The target is the enamine deaminase RidA from Alphaproteobacteria: MSRKQVFGSSHVPLSPAVRAGDFVFVSGQVPVRADGTVVDGGIEPQTRQVLENVKAALALAGATMDDVVKTTVWIEDARDFGGMNKVYGSVFAKEPPARTTVESRLMIDIKVEIEAVAYAPVK

The starting binder is a nanobody of 117 residues: QLQLVESGGGLVQAGGSLRLSCTASGSADFMGWFRQGPGKEREFVAVINYVNGGIYYVDSVKGRFTISRDNAKNTLYLQMNSLKSEDTAVYYCAAKEYYLSPNYDYWGKGTRVTVSS

Folding the sequences together gives this model.
């Protein structure tokens, strides 16, 4: 059995999700809708879409949002911290994961990107 | 660079079925189908997000259309069942090579679907 299992693929050199033993690593998710377009309407709808995309990527490897133990959150403008936190807290309400939050320019015109690490033992 | 070639359009009676194909010259992070009816703006139909495995449809086609891919042939399909006159359109294959692109960057020339009563 491979020491590293990848789930999904991309034209660029990244995997949407990677399982290494009991841990699942999810590539940074951006606020892209199902139709491939970026969500309008500011930090709250964008954070909601990003977290939905994190959930979908975890599911490729059989993990759920409850399995998440670490997130990293990049926001383009620190003034959006409260709005991001509002949506984030509604998703990670119980036993929230460890988190790093950083203000940074992002690769495209978006307000938020989130990556996640899950602990999801193979049964 | 990325080239998309559609085929499989034609004339079909209402209630009938048709399968569209799109052959791609390379890979992309999103591939899907859009359509443009007479006098209408182009609209989203169905997409496969290859980054996370998601498949998504516009509400008007859910349960009737199925998007799929044959990786060995680098071909995207749209199986259209229970066709209605309002499905009459030019159908375009489209791709986002990189999932962070804000727009679909590559388009085929389209294949015409006409649904008659």
């Amino acid at each position: 059995m491979s020491r590293k299992q990848v789930f999904g693929s991309s034209h660029v050199p990244l995997s949407p999700a990677v399982r290494a033993g009991d841990f699942v690593f999810v590539s940074g998710q951006v606020p892209v809708r199902a139709d491939g377009t970026v969500v309008d309407g500011g930090i709250e709808p964008q954070t909601r879409q990003v977290l939905e995309n994190v959930k979908a990527a975890l599911a490729l490897a059989g993990a759920t949002m409850d399995d998440v133990v670490k997130t990293t959150v990049w926001i383009e403008d620190a003034r959006d911290f409260g709005g991001m936190n509002k949506v984030y807290g509604s998703v990670f309400a119980k036993e929230p994961p460890a988190r790093t939050t950083v203000e940074s320019r992002l690769m495209i015109d978006i307000k938020v990107e989130i990556e996640a690490v899950a602990y999801a033992p193979v049964k | 660079q990325l080239q998309l070639v559609e085929s499989g359009g034609g004339l079909v009676q209402a209630g009938g079925s048709l399968r569209l194909s799109c052959t791609a010259s390379g890979s992309a992070d999103f591939m899907g189908w859009f359509r443009q009816g007479p006098g209408k703006e182009r609209e989203f139909v169905a997409v496969i997000n290859y980054v996370n495995g998601g498949i998504y449809y516009v509400d008007s086609v859910k349960g009737r259309f199925t998007i799929s891919r044959d990786n060995a042939k680098n071909t995207l399909y749209l199986q259209m069942n229970s066709l209605k006159s309002e499905d009459t359109a030019v159908y375009y294959c489209a791709a986002k090579e990189y999932y962070l692109s804000p727009n679909y960057d590559y388009w085929g020339k389209g294949t015409r679907v006409t649904v008659s009563s």

The site of interest on RidA consists mostly of loops, including residues between Gly8 and Pro16, the stretch from Ser27 to Val38, and Met107 and Ile108. It also takes in the helical residues Asn53, Ala56, Ala57 and Leu60, and Glu113 on a strand.

All structures and binding changes here are computed, and none is confirmed by measurement. Residues are numbered sequentially along each chain, without an antibody numbering scheme. Each edit is made to the working design, meaning the best binder so far.

## Design 1

The starting binder has no reliable pose on the target, so the contacts of its Tyr104, in the third binding loop (CDR3), are unknown. Is p.Tyr104Arg expected to increase affinity?

No; a decrease is expected. An aromatic ring gives way to a flexible, positive side chain, but the pose remains uncertain and offers no explanation.

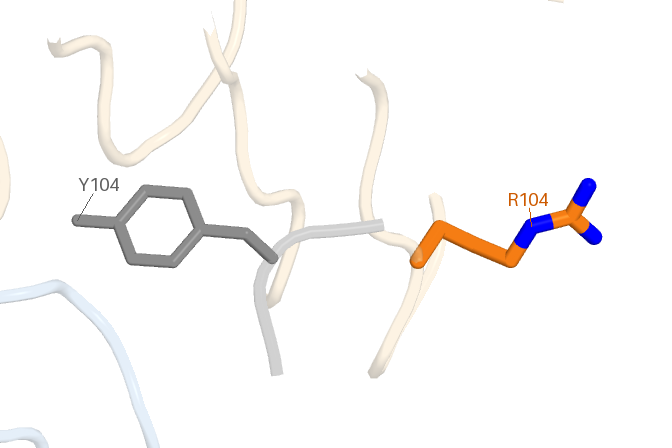
The p.Tyr104Arg edit, with the old binder laid onto the new pose, shows the old side chain in gray and the new in orange; target residues, blue in close-ups, are too distant to appear. The close-ups each come from a single predicted structure, whose polar contacts are dashed; the description keeps to bonds found in a majority of the models.

## Design 2

Binder Lys96, near the start of CDR3, also has no known partner. Would you expect p.Lys96Thr to loosen the binder's hold?

Yes, the predicted hold loosens. Threonine is shorter and uncharged, and without a dependable pose we cannot tell which difference matters.

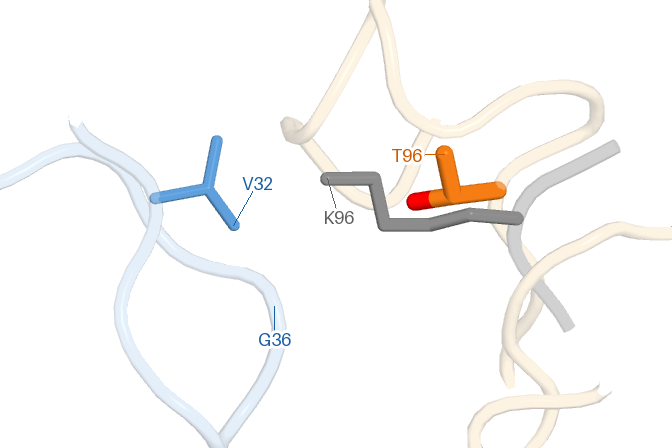
The p.Lys96Thr edit is shown with target Val32 and Gly36.

## Design 3

Binder Asp29 lies in the first binding loop (CDR1), its contacts unresolved. Is the p.Asp29Thr variant a stronger binder than the working design?

No, it is predicted to be weaker. The negative charge may be useful, though neither version is placed well enough to show how.

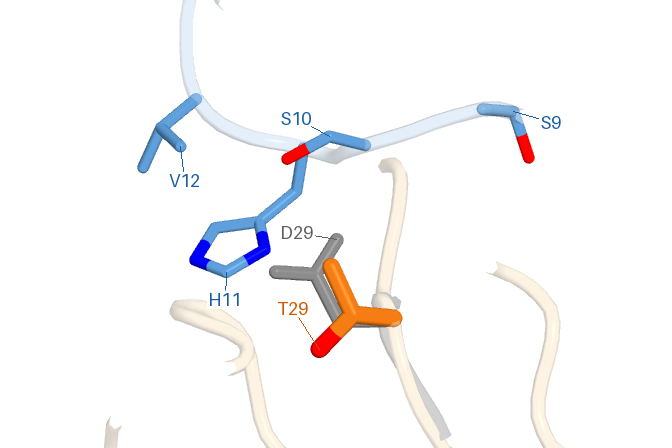
The p.Asp29Thr edit is shown with target Ser9, Ser10, His11 and Val12.

## Design 4

Binder Tyr50, in the second binding loop (CDR2), has no assignable contacts either. With p.Tyr50Phe, would the binder hold on more firmly?

No, it is modelled to hold about as firmly as before, and the edit is not kept. The pose is still unsettled, and the ring's hydroxyl seems to matter little in this setting.

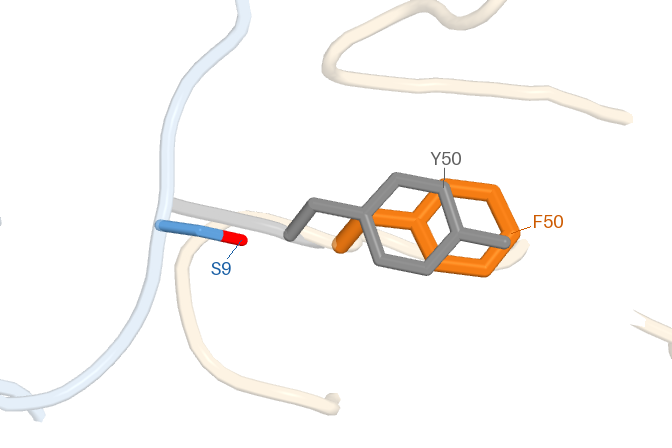
The p.Tyr50Phe edit is shown with target Ser9.

## Design 5

Return to binder Lys96, whose partners remain unknown. Does p.Lys96Tyr raise binding?

It doesn't; it lowers predicted binding, again without a trustworthy pose. Both a small and a large neutral replacement fall short, which suggests that lysine's charge or flexible reach is useful.

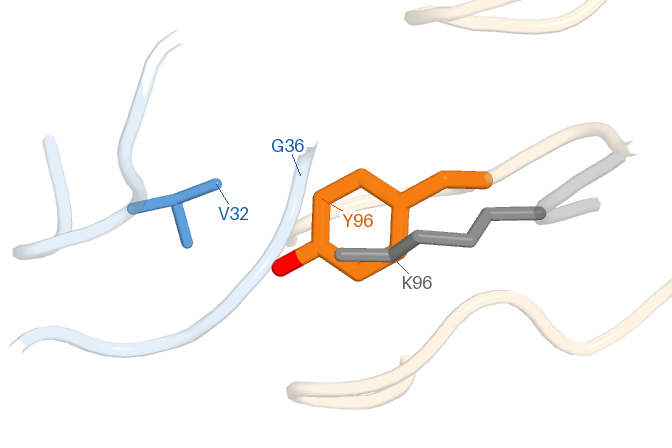
The p.Lys96Tyr edit is shown with target Val32 and Gly36.

## Design 6

Binder Tyr56 follows CDR2 and Glu97 sits in CDR3, neither with established contacts. Are p.Tyr56Ile and p.Glu97Leu together expected to increase affinity?

No; a decrease is expected, and the starting sequence remains the working design. Both edits introduce aliphatic side chains, but no clear pose emerges and their effects cannot be separated.

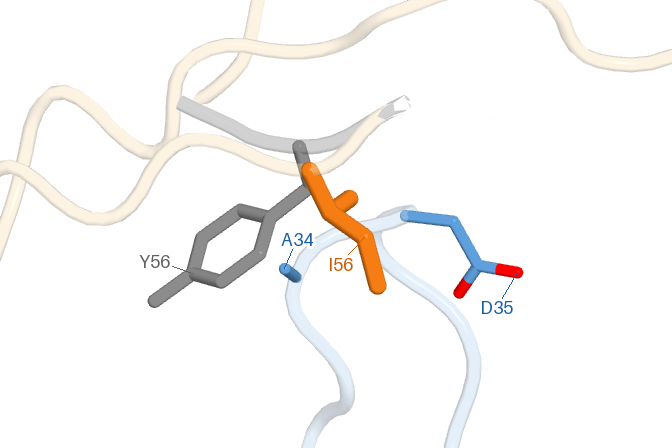
The p.Tyr56Ile edit is shown with target Ala34 and Asp35.

## Design 7

Binder Asn52 is a small polar residue in CDR2, with no defined partner. Would you expect p.Asn52Met to loosen the hold?

No, the predicted hold tightens greatly, and this becomes the working design. The binder now has a credible pose, with Met52 resting against target Pro16 and the helical Ala56, Ala57 and Leu60. These residues form a nonpolar patch. Methionine's long, flexible side chain can probably mould itself to that surface and shield it from water, whereas asparagine's amide would find few hydrogen-bond partners there.

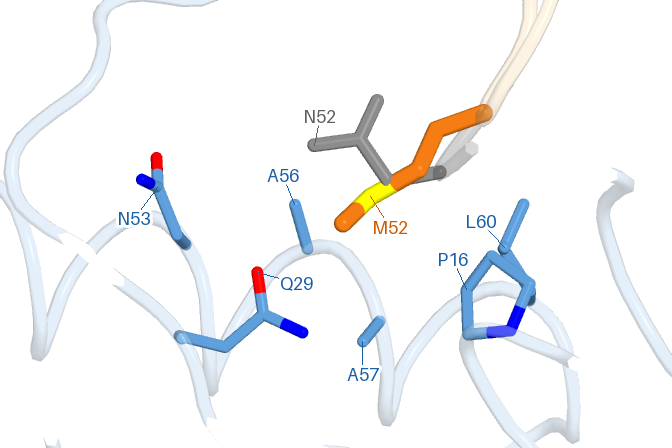
The p.Asn52Met edit is shown with target Pro16, Gln29, Asn53, Ala56, Ala57 and Leu60.

## Design 8

Binder Met52 now covers target Pro16, Ala56, Ala57 and Leu60. Is the p.Met52Tyr variant a stronger binder than the working design?

No, it is computed to be weaker. Tyrosine keeps target Pro16, Ala57 and Leu60 and adds a hydrogen bond to Gln29, but loses Ala56. A rigid ring probably fits the patch less well, and the new bond does not appear to compensate.

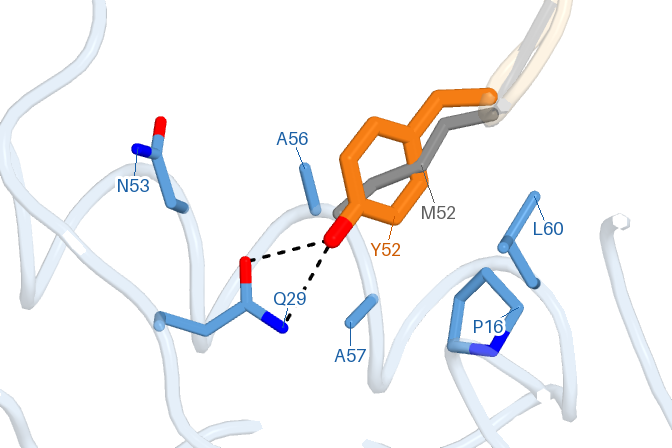
The p.Met52Tyr edit is shown with target Pro16, Gln29, Asn53, Ala56, Ala57 and Leu60.

## Design 9

Start again from binder Met52, lying against target Pro16 and the helix. With p.Met52Asp, would the binder hold on more firmly?

No, less firmly, according to the prediction. Aspartate leaves the patch and only grazes target Ala34. It is short, and its charge is costly to remove from water, which likely makes it a poor partner for a nonpolar surface.

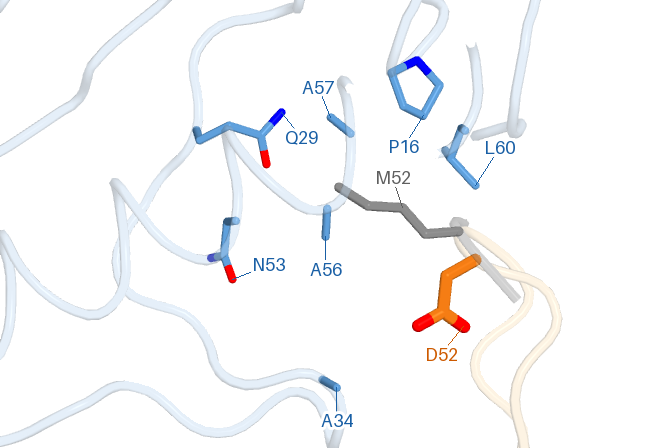
The p.Met52Asp edit is shown with target Pro16, Gln29, Ala34, Asn53, Ala56, Ala57 and Leu60.

## Design 10

Binder Tyr56 rests on target Ala34 and Asp35, while binder Glu97 lies against target His11 and hydrogen-bonds to it. Does combining p.Tyr56Met with p.Glu97Ser raise binding?

It doesn't; computed binding falls. Met56 keeps the same neighbours, but Ser97 hardly reaches target His11, and binder Asn49 loses its hydrogen bond to the backbone of target Ala34. The missing bonds are a plausible cause, though neither edit can be blamed alone.

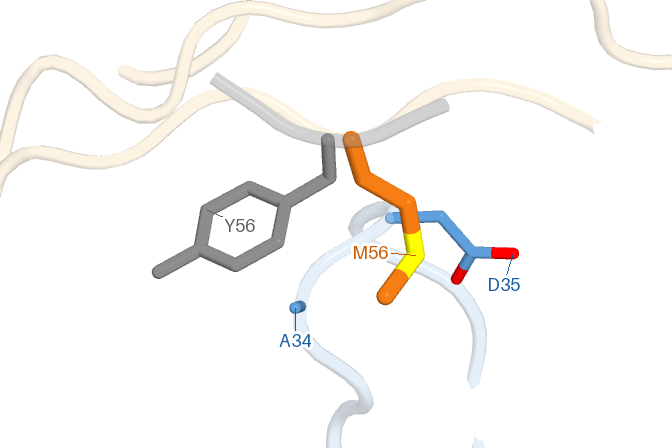
The p.Tyr56Met edit is shown with target Ala34 and Asp35.

## Design 11

Binder Met52 still spans target Pro16, Ala56, Ala57 and Leu60. Is p.Met52Ile expected to increase affinity?

No; a decrease is expected, so methionine stays. Isoleucine retains only target Leu60. It is nonpolar too, but shorter and branched near the backbone. Taken together, the variants suggest that this position needs reach and flexibility as well as hydrophobicity.

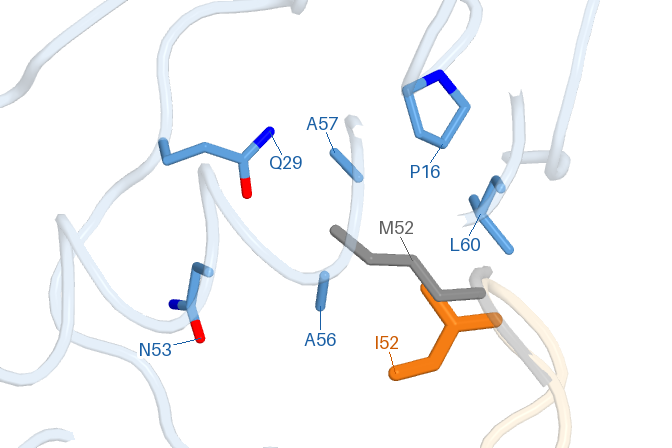
The p.Met52Ile edit is shown with target Pro16, Gln29, Asn53, Ala56, Ala57 and Leu60.

## Design 12

In CDR3, binder Leu100 sits against target Val30. Would you expect p.Leu100Ile to loosen the hold?

No, the modelled hold tightens, and the edit joins the working design. Ile100 only brushes target Val12, Val30 and Ile108, while binder Tyr99 gains contact with target Val12. Isoleucine's own light contacts do not explain the gain; moving the branch point may help the loop settle among these nonpolar residues.

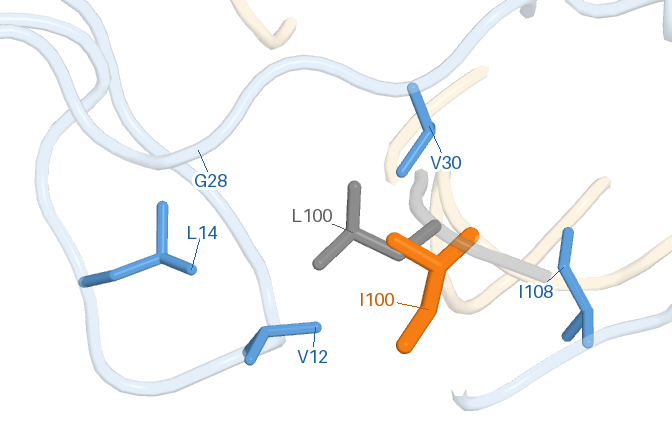
The p.Leu100Ile edit is shown with target Val12, Leu14, Gly28, Val30 and Ile108.

## Design 13

Binder Val51 shares a backbone-to-backbone hydrogen bond with target Ser9, and binder Pro102 skims target Val38 and Ile108. Is the variant with p.Val51Tyr and p.Pro102Thr a stronger binder than the working design?

Yes, it is predicted to be stronger, and both edits are carried forward. Tyr51 keeps the backbone bond, lies against target Ser10 and Pro16, and hydrogen-bonds to target Gln29. Thr102 makes the same faint contacts as proline.

Elsewhere, binder Lys96 gains contact with target Gly36. Binder Tyr99 trades packing against target Ser10 and Val12 for hydrogen bonds to target Gln29 and the Val30 backbone, and binder Asp29 loses a hydrogen bond to target Ser10. The ring and hydroxyl of Tyr51 offer a plausible explanation, but removing proline may also let CDR3 adjust, so the credit belongs to the pair.

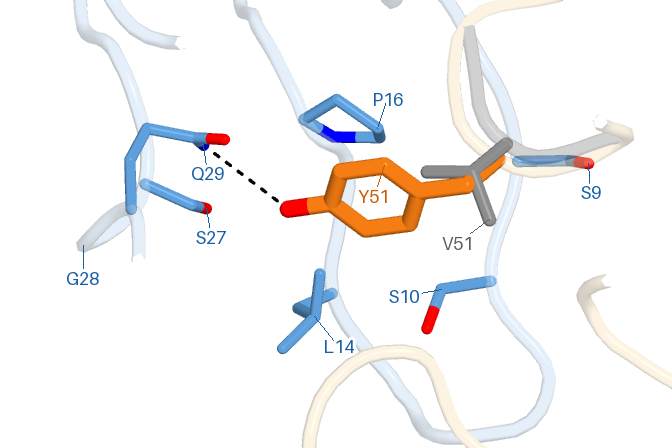
The p.Val51Tyr edit is shown with target Ser9, Ser10, Leu14, Pro16, Ser27, Gly28 and Gln29.

## Design 14

Binder Tyr51 now engages target Ser9, Ser10, Pro16 and Gln29, and binder Glu97 bonds to target His11. With p.Tyr51Thr and p.Glu97Ser, would the binder hold on more firmly?

No, it is predicted to hold far less firmly. Thr51 adds a hydrogen bond and packing at target Ser9 but gives up the other partners, and Ser97 scarcely meets target His11. Binder Ser27 and Asn49 lose their bonds to target His11 and Ala34, respectively, and binder Met52 loses contact with target Asn53.

New contacts from binder Phe30, Tyr56 and Tyr98 apparently cannot make up for this. Shortening both side chains probably unsettles the wider interface, although the share due to each is unknown.

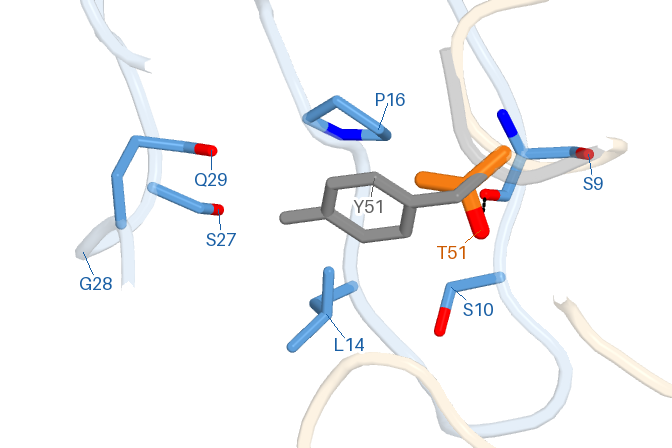
The p.Tyr51Thr edit is shown with target Ser9, Ser10, Leu14, Pro16, Ser27, Gly28 and Gln29.

## Design 15

In the working design, binder Tyr104 hydrogen-bonds to the backbone of target Asp35 and lies over Gly36. Does p.Tyr104Arg raise binding in this setting?

It doesn't; predicted binding drops sharply, and the binder can no longer be placed reliably. Glycine leaves the backbone accessible to a flat ring, an arrangement that arginine may fail to reproduce even with an acidic target residue nearby. The direction agrees with Design 1.

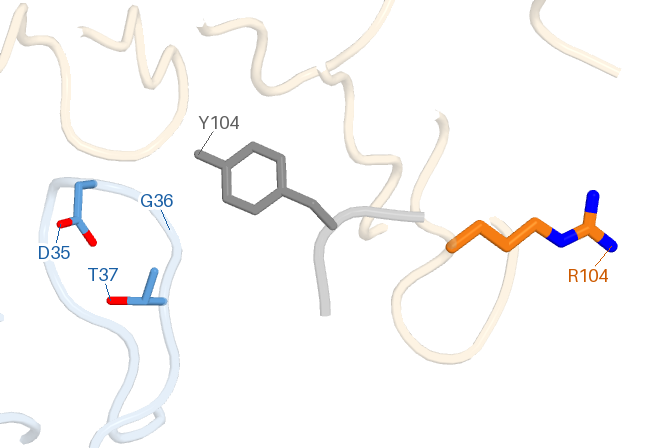
The p.Tyr104Arg variant is laid onto the earlier design's pose, with target Asp35, Gly36 and Thr37.

## Design 16

Binder Asp29 nestles against target Ser10 and His11 and hydrogen-bonds to the His11 backbone. Is p.Asp29Lys expected to increase affinity?

No; a large decrease is expected. Lys29 keeps only packing against target His11, and the pose shifts. Binder Ser27 loses its bond to that histidine, binder Glu97 loses its packing there, and binder Met52 parts from target Pro16, although binder Thr102 gains contact with target Val38.

Aspartate can accept a hydrogen bond from a backbone NH, which lysine's side chain cannot. Since threonine also fares worse in the starting binder, a short carboxylate seems particularly suited here.

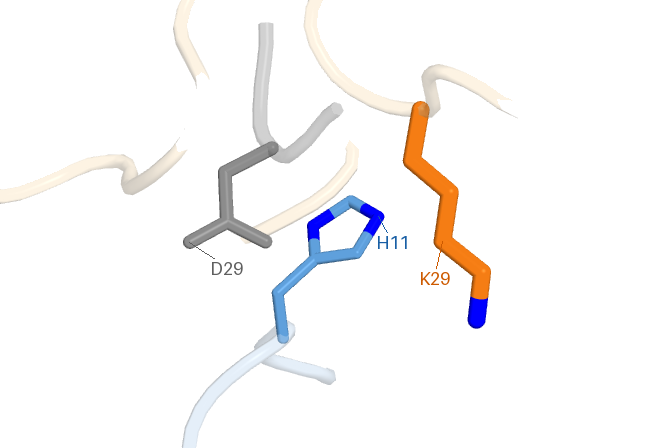
The p.Asp29Lys edit is shown with target His11, the old binder laid onto the new pose.

## What this target asks of a binder

The best overall is Design 13, which carries p.Val51Tyr, p.Asn52Met, p.Leu100Ile and p.Pro102Thr. It has a confidently modelled interface and is predicted to bind far better than the starting nanobody.

Its sequence is: QLQLVESGGGLVQAGGSLRLSCTASGSADFMGWFRQGPGKEREFVAVINYYMGGIYYVDSVKGRFTISRDNAKNTLYLQMNSLKSEDTAVYYCAAKEYYISTNYDYWGKGTRVTVSS

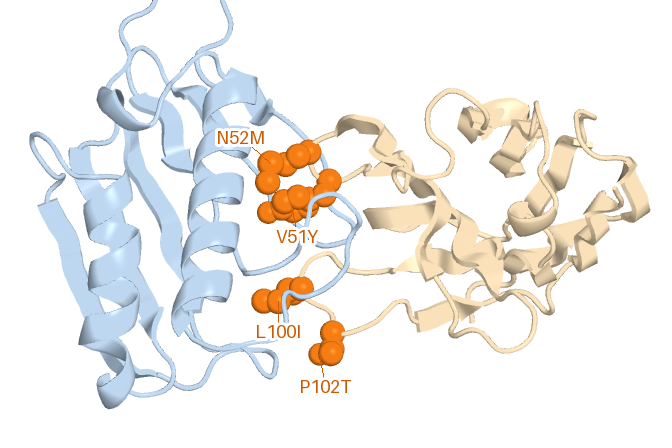
The whole final complex shows the target in pale blue and the binder in pale orange, with side chains that differ from the start as orange spheres.

Most clearly, the predictions favor a long, flexible, nonpolar side chain at binder position 52, where methionine spans target Pro16 and the helical Asn53, Ala56, Ala57 and Leu60. Beside it they favor Tyr51, which combines packing with a hydrogen bond to target Gln29, though its benefit is seen only together with Thr102. At binder position 100 they prefer isoleucine to leucine; in the final complex it meets target Val30, Met107 and Ile108.

Along the target's loops, the predictions favor preserving hydrogen bonds. Binder Ser27 and the acidic Asp29 and Glu97 all engage target His11. Binder Asn49, the aromatic Tyr104 and the long, positive Lys96 bond to the backbone of target Ala34, Asp35 and Gly36, respectively. Binder Tyr99 links target Gln29, Val30 and Asn53, although no edit tests it directly.

The changes to avoid, by these predictions, are a charged, short or rigid side chain at binder position 52, lysine or threonine at 29, threonine or tyrosine at 96, and arginine at 104. Replacing Glu97 also looks risky, though it is only ever changed alongside another residue.